Target, an HTH dtxR-type domain-containing protein from the Cyanobacteriota/Melainabacteria group (possibly a single domain of it): MTNKPTSQQENYLEVISLLEKKHGHAHIKEIAKQRGIRMPSVSEALSKLKDLKFVTYEPYGTVTLTRRGRTIANKVLQRHLVLAEFLHRILGVSKKIAEDDACKIEHLINAETFTKLVTFVDSYKK

Starting design, an 81-residue minibinder: SRRFARAARTARRRLRRIRRLMADDGDPDEIRRFLYYLRDLFDDAFDDDDALEDADDDDYDELLDLYFEYLDLYEEVRERD

Predicted starting complex, target first:
Amino acid sequence: MTNKPTSQQENYLEVISLLEKKHGHAHIKEIAKQRGIRMPSVSEALSKLKDLKFVTYEPYGTVTLTRRGRTIANKVLQRHLVLAEFLHRILGVSKKIAEDDACKIEHLINAETFTKLVTFVDSYKK
Amino acid sequence: SRRFARAARTARRRLRRIRRLMADDGDPDEIRRFLYYLRDLFDDAFDDDDALEDADDDDYDELLDLYFEYLDLYEEVRERD
């Protein structure tokens, strides 16, 4: 079994990381609320992430990213930030649409394309 | 472990510098260059699963706190665009 998460799994890891940033912890109820889905579906997804060793369960319904899960979440978060900046600051897409499109693209973009995008964004001058 | 402590020290210094530049209405391009340096620093720090597994808990927690601060600062800079 490979350790390559699906786009949906990447999104869960990203959400958990952001909840940890906001509250210091991520509860299953909060994950379900954030994703707009039922708790049994969240529990099923988290069980798969636990089997892949990306998360651990903690007392009182808390979920924690492992250091391996943190690596994945960080890569997804960085893709989001660069994509949203490119779309908004450089292409002039409105902030809301840039955020929405970044969320869609961040799970699909190939590493070569993203690396070249980072280089372009880093050196962009008007 | 020395690698993570050095990364944390560098990240703290760069974050303080960005905040000062933002408070003084500093050059946005200079602010972005410091943010991009921090992006690369955190990418490098979090890229190695084995090094992360071996990191001391205090070093890991400190670096993670600085990373969360960086994410907030990045968003604040984008709000100025």

The site was a largely helical surface of the target, running from basic R67 and R70, past polar N74 and Q78 and nonpolar L77 and L81, to E85 and R89, with K21 and D122 on its flanks. The binder met it mainly through helices 2 and 4. All structures and binding effects described here were computed, and none was measured. Each trial altered the best design so far, called the template, and was compared with it.

Trial 1 made the change F68Y in binder helix 4, where the phenylalanine rested against target E20 and K21. The predicted effect was neutral, and the template stayed as it was. The tyrosine kept the K21 contact and hydrogen-bonded to target S17 and R70, while binder F46 lost its packing on target R70 and N74. Gains and losses may have cancelled.

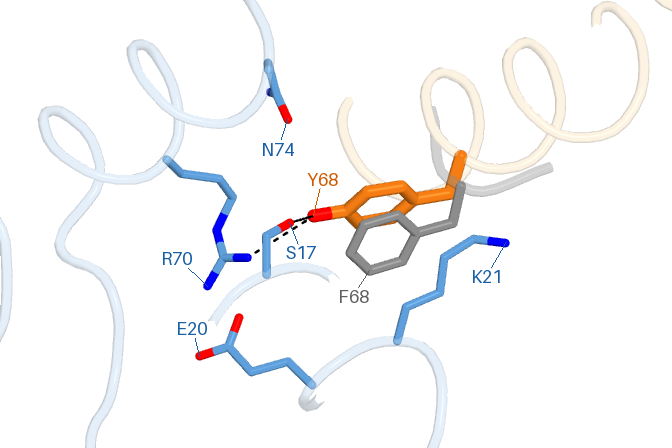
F68Y near target S17, E20, K21, R70 and N74, with the old side chain in gray, the new one in orange and target residues in blue. Throughout, dashed lines are the polar contacts of just the one model drawn; the discussion ignores those that don't recur across predictions.

Trial 2, D57Y, replaced a helix 4 aspartate that formed a salt bridge with target R67. The predicted effect was strongly negative, and the change was dropped. The variant could not be placed reliably on the target, so its contacts are unknown. A bulky, neutral ring cannot supply the charge that paired with the arginine, which may have anchored this end of the interface.

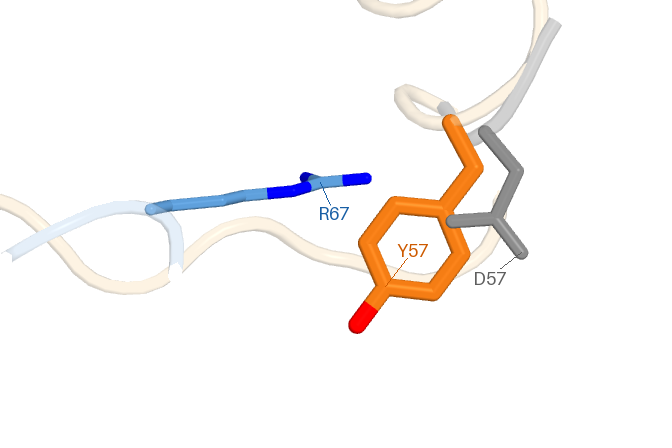
D57Y beside target R67, with the variant laid onto the earlier design's pose.

In trial 3, Y60N altered a helix 4 tyrosine that lay against target R67 and hydrogen-bonded to R70. This change had a large negative predicted effect and was discarded. Again, no dependable binding arrangement emerged. Asparagine can form hydrogen bonds, but it probably lacked the reach and the broad surface that an aromatic ring offers to arginine side chains.

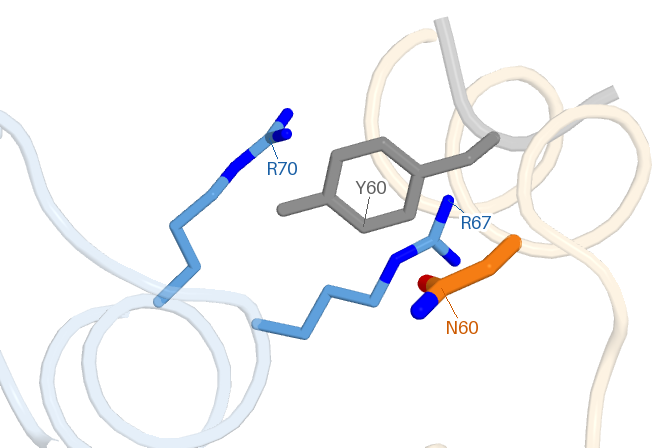
Y60N with target R67 and R70.

Trial 4 introduced L64Q one helical turn farther along, where the leucine packed against target R70. The predicted effect was positive, and the variant became the template. Glutamine preserved that packing and added a hydrogen bond to target N74. Elsewhere, binder L71 gained contact with target L77, while binder F46 lost its contacts with target R70, T71 and N74. A side chain long enough to lie along the arginine, yet ending in an amide, probably suited this polar patch better than a purely nonpolar one.

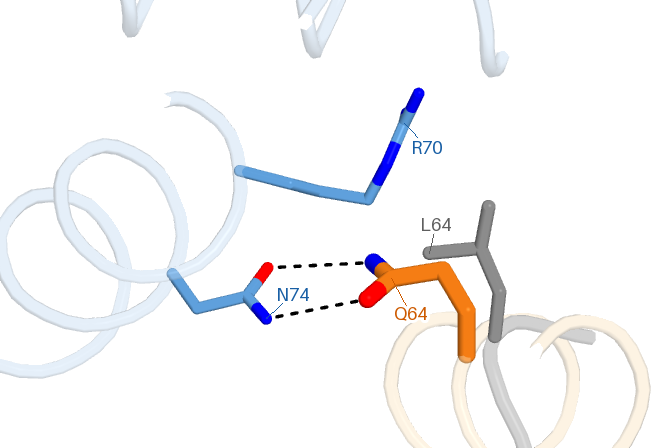
L64Q with target R70 and N74.

Trial 5 tested Y70A in helix 4, at a tyrosine hydrogen-bonded to target Q78. The effect was predicted to be negative, so the tyrosine was retained. Alanine made no lasting contact with the target, and binder R78 lost its packing on target E85. A methyl group was presumably too short to reach Q78, although this change did not separate the value of the hydroxyl from that of the ring.

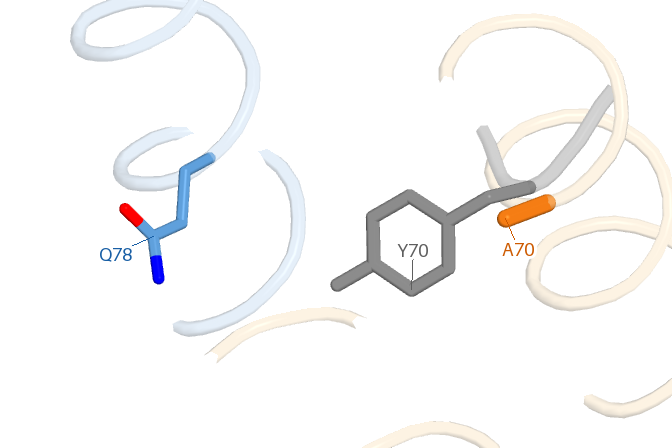
Y70A and target Q78.

Trial 6, R78L, fell near the end of helix 4, where the arginine lay against target A84 and E85 and formed a salt bridge with E99. A positive effect was predicted, and the change joined L64Q in the template. Leucine gave up the salt bridge and packed against target L81 and E85. Covering the nonpolar L81 was plausibly worth more than the ion pair, since exposed salt bridges compete with water and restrict a flexible side chain.

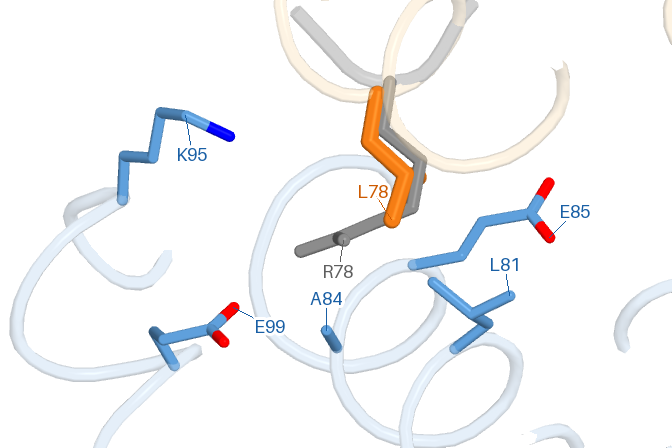
R78L among target L81, A84, E85, K95 and E99.

Trial 7 made the change E79A at the adjacent binder position, whose glutamate only grazed target K95 in the template. The predicted effect was neutral, and the change was not kept. Alanine was likewise in marginal contact with K95, suggesting that the glutamate's charge had contributed little.

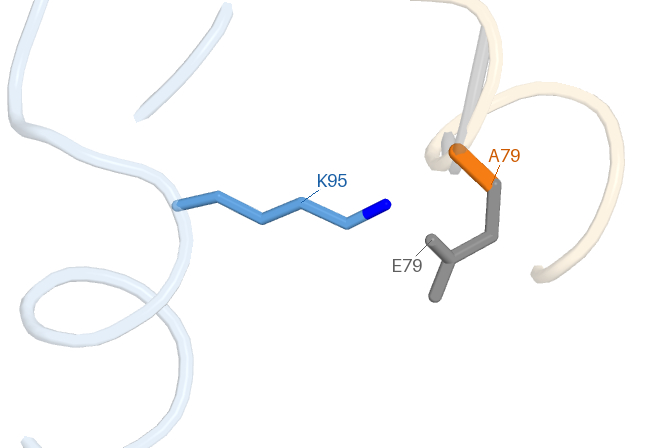
E79A near target K95.

Trial 8, E79D, shortened the same glutamate at the fringe of target K95 while preserving its charge. With no appreciable predicted effect, the template was left alone. Aspartate did form a salt bridge with K95, but a pair at the rim of the interface probably remained too exposed to water to add much.

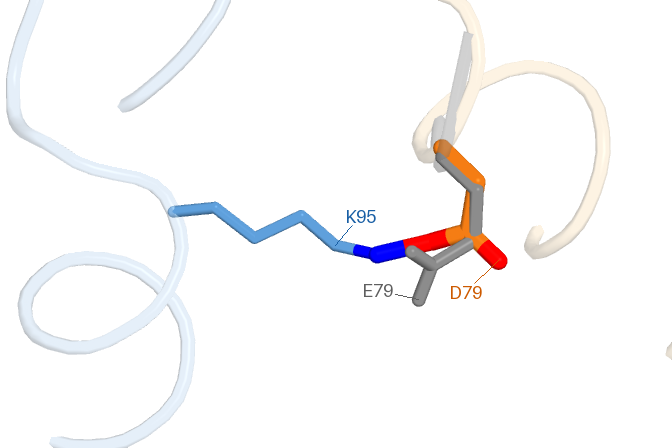
E79D near target K95.

In trial 9, Y74D replaced a helix 4 tyrosine that packed against target L81 and E85 and hydrogen-bonded to E85. The predicted effect was strongly negative, and the variant was set aside. Aspartate still touched L81, but it lost the hydrogen bond and placed a negative charge close to E85. Binder D43 also lost its hydrogen bond to target Q78. Charge repulsion and poorer coverage of the leucine probably both contributed.

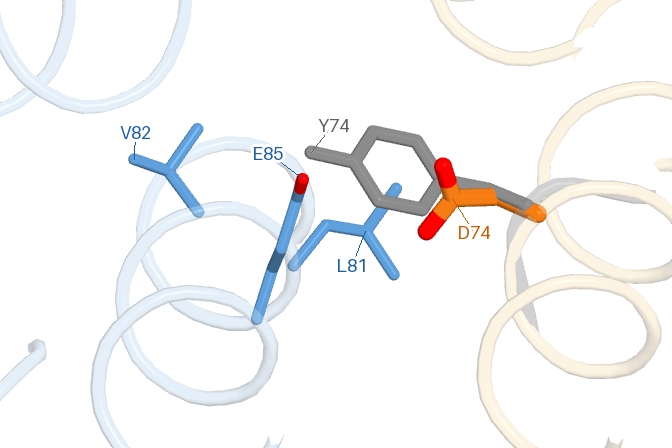
Y74D with target L81, V82 and E85.

Trial 10 introduced E53N in helix 3, at a glutamate that just brushed target R67. The change was predicted to be neutral and was not carried forward. Asparagine remained equally peripheral, and a new salt bridge between binder D49 and target R68 brought no evident benefit. Being near R67 was apparently not enough to make a binder charge important.

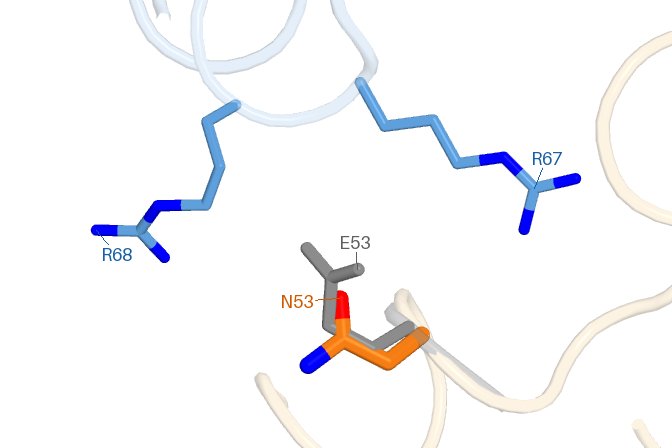
E53N near target R67 and R68.

Trial 11, R33K, concerned a helix 2 arginine lying close to the like-charged target K125. The predicted effect was negligible, and arginine stayed. Lysine left a positive charge in the same neighborhood, so any repulsion presumably persisted.

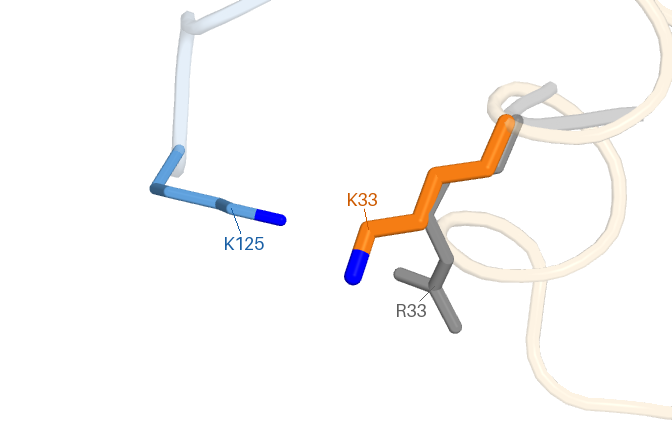
R33K and target K125.

Trial 12 tested Y36R in helix 2, where the tyrosine hydrogen-bonded to target E85 and R89 and lay against E85, V121 and D122. The predicted effect was neutral, leaving the template unchanged. Arginine packed against D122 and hydrogen-bonded to its backbone, and binder R33 was no longer near target K125. These adjustments may have offset the lost tyrosine contacts, though the contacts alone did not clearly explain the tolerance.

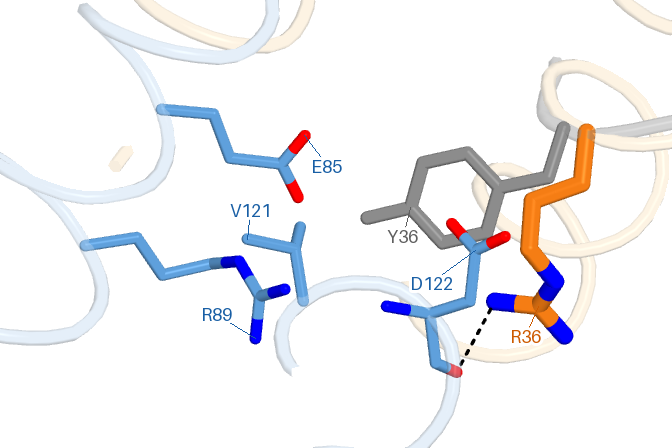
Y36R among target E85, R89, V121 and D122.

Trial 13 repeated F68Y on the template carrying L64Q/R78L, in which the phenylalanine packed against target K21. Once more the predicted effect was neutral, and the change was not adopted. Tyrosine kept that packing and hydrogen-bonded to target S17, a bond that may simply have replaced one with water.

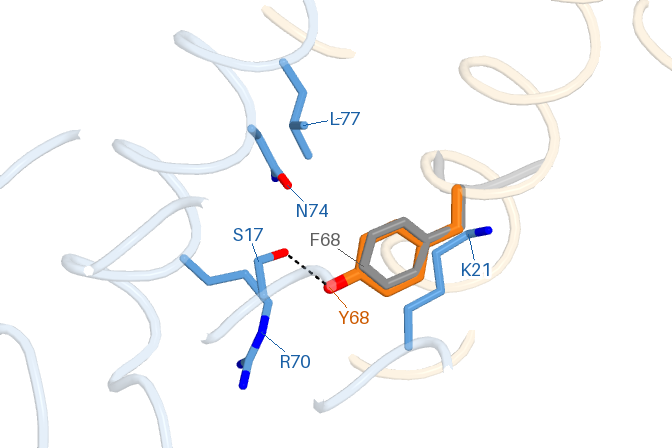
F68Y with target S17, K21, R70, N74 and L77.

Trial 14, F68N, exchanged the same ring on target K21 for a small amide. This too had a neutral predicted effect, and phenylalanine remained. Asparagine had no persistent target contact, while binder L52 and L71 gained packing on target R68 and Q78, respectively. Together with the tyrosine variants, this suggested that binder position 68 bore little of the interface.

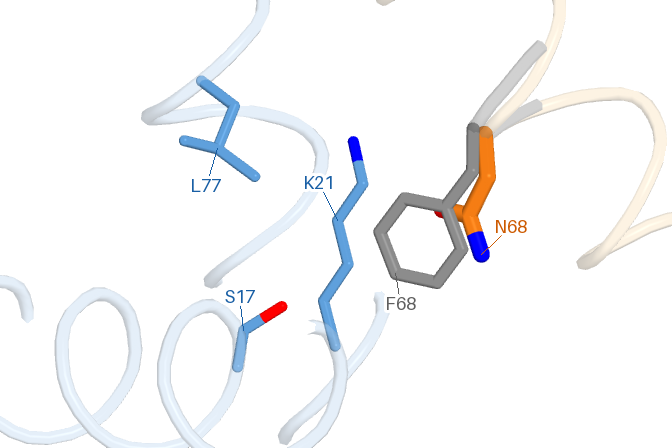
F68N near target S17, K21 and L77.

In trial 15, Y67F removed the hydroxyl from a helix 4 tyrosine that rested on target N74 and hydrogen-bonded to its backbone. No meaningful effect was predicted, and the template stood. Phenylalanine packed against target N74, L77 and Q78, and this broader contact may have compensated for the lost bond.

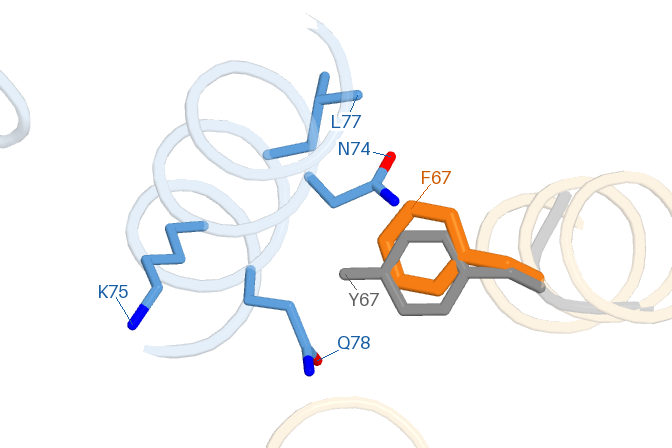
Y67F with target N74, K75, L77 and Q78.

Trial 16 made the change Y60F at the tyrosine that lay against target R67 and hydrogen-bonded to R70. The predicted effect was neutral, so tyrosine was kept. Phenylalanine packed against both arginines without the hydrogen bond. Set beside Y60N, this implied that the ring mattered much more than the hydroxyl.

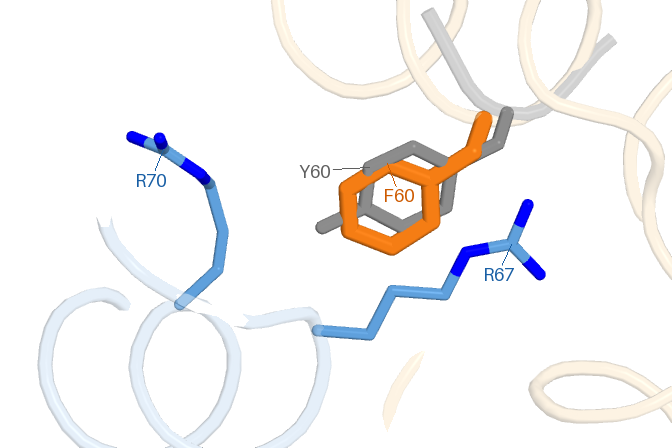
Y60F with target R67 and R70.

The best design carried L64Q/R78L, and the predicted effect relative to the start was strongly positive, with a confidently modelled interface. Its sequence was: SRRFARAARTARRRLRRIRRLMADDGDPDEIRRFLYYLRDLFDDAFDDDDALEDADDDDYDELQDLYFEYLDLYEEVLERD

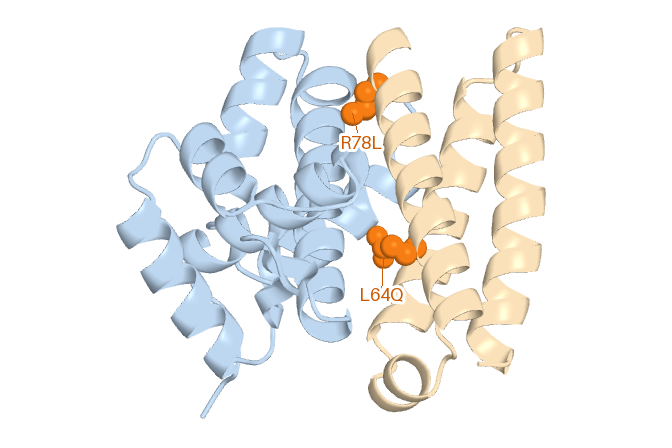
The final complex, with the target in pale blue, the binder in pale orange and side chains differing from the start as orange spheres.

Overall, the predictions favored a binder whose helix 4 followed the changing chemistry of the target surface. At the basic end, they favored aspartate at binder position 57, paired with target R67, and an aromatic ring, tyrosine or phenylalanine, at position 60. In the polar middle, they favored glutamine at binder position 64 for target R70 and N74, and tyrosine at position 70 for target Q78. Around target L81 and E85, they favored tyrosine at binder position 74 and leucine at position 78. Binder positions 33, 36, 53, 67, 68 and 79 tolerated the changes tried, and extra polar contacts at 68 and 79 brought no predicted gain. The predictions argued against trading the charge at binder position 57 for a bulky ring, replacing the rings at 60 or 70 with small side chains, and placing an acid at 74 beside target E85.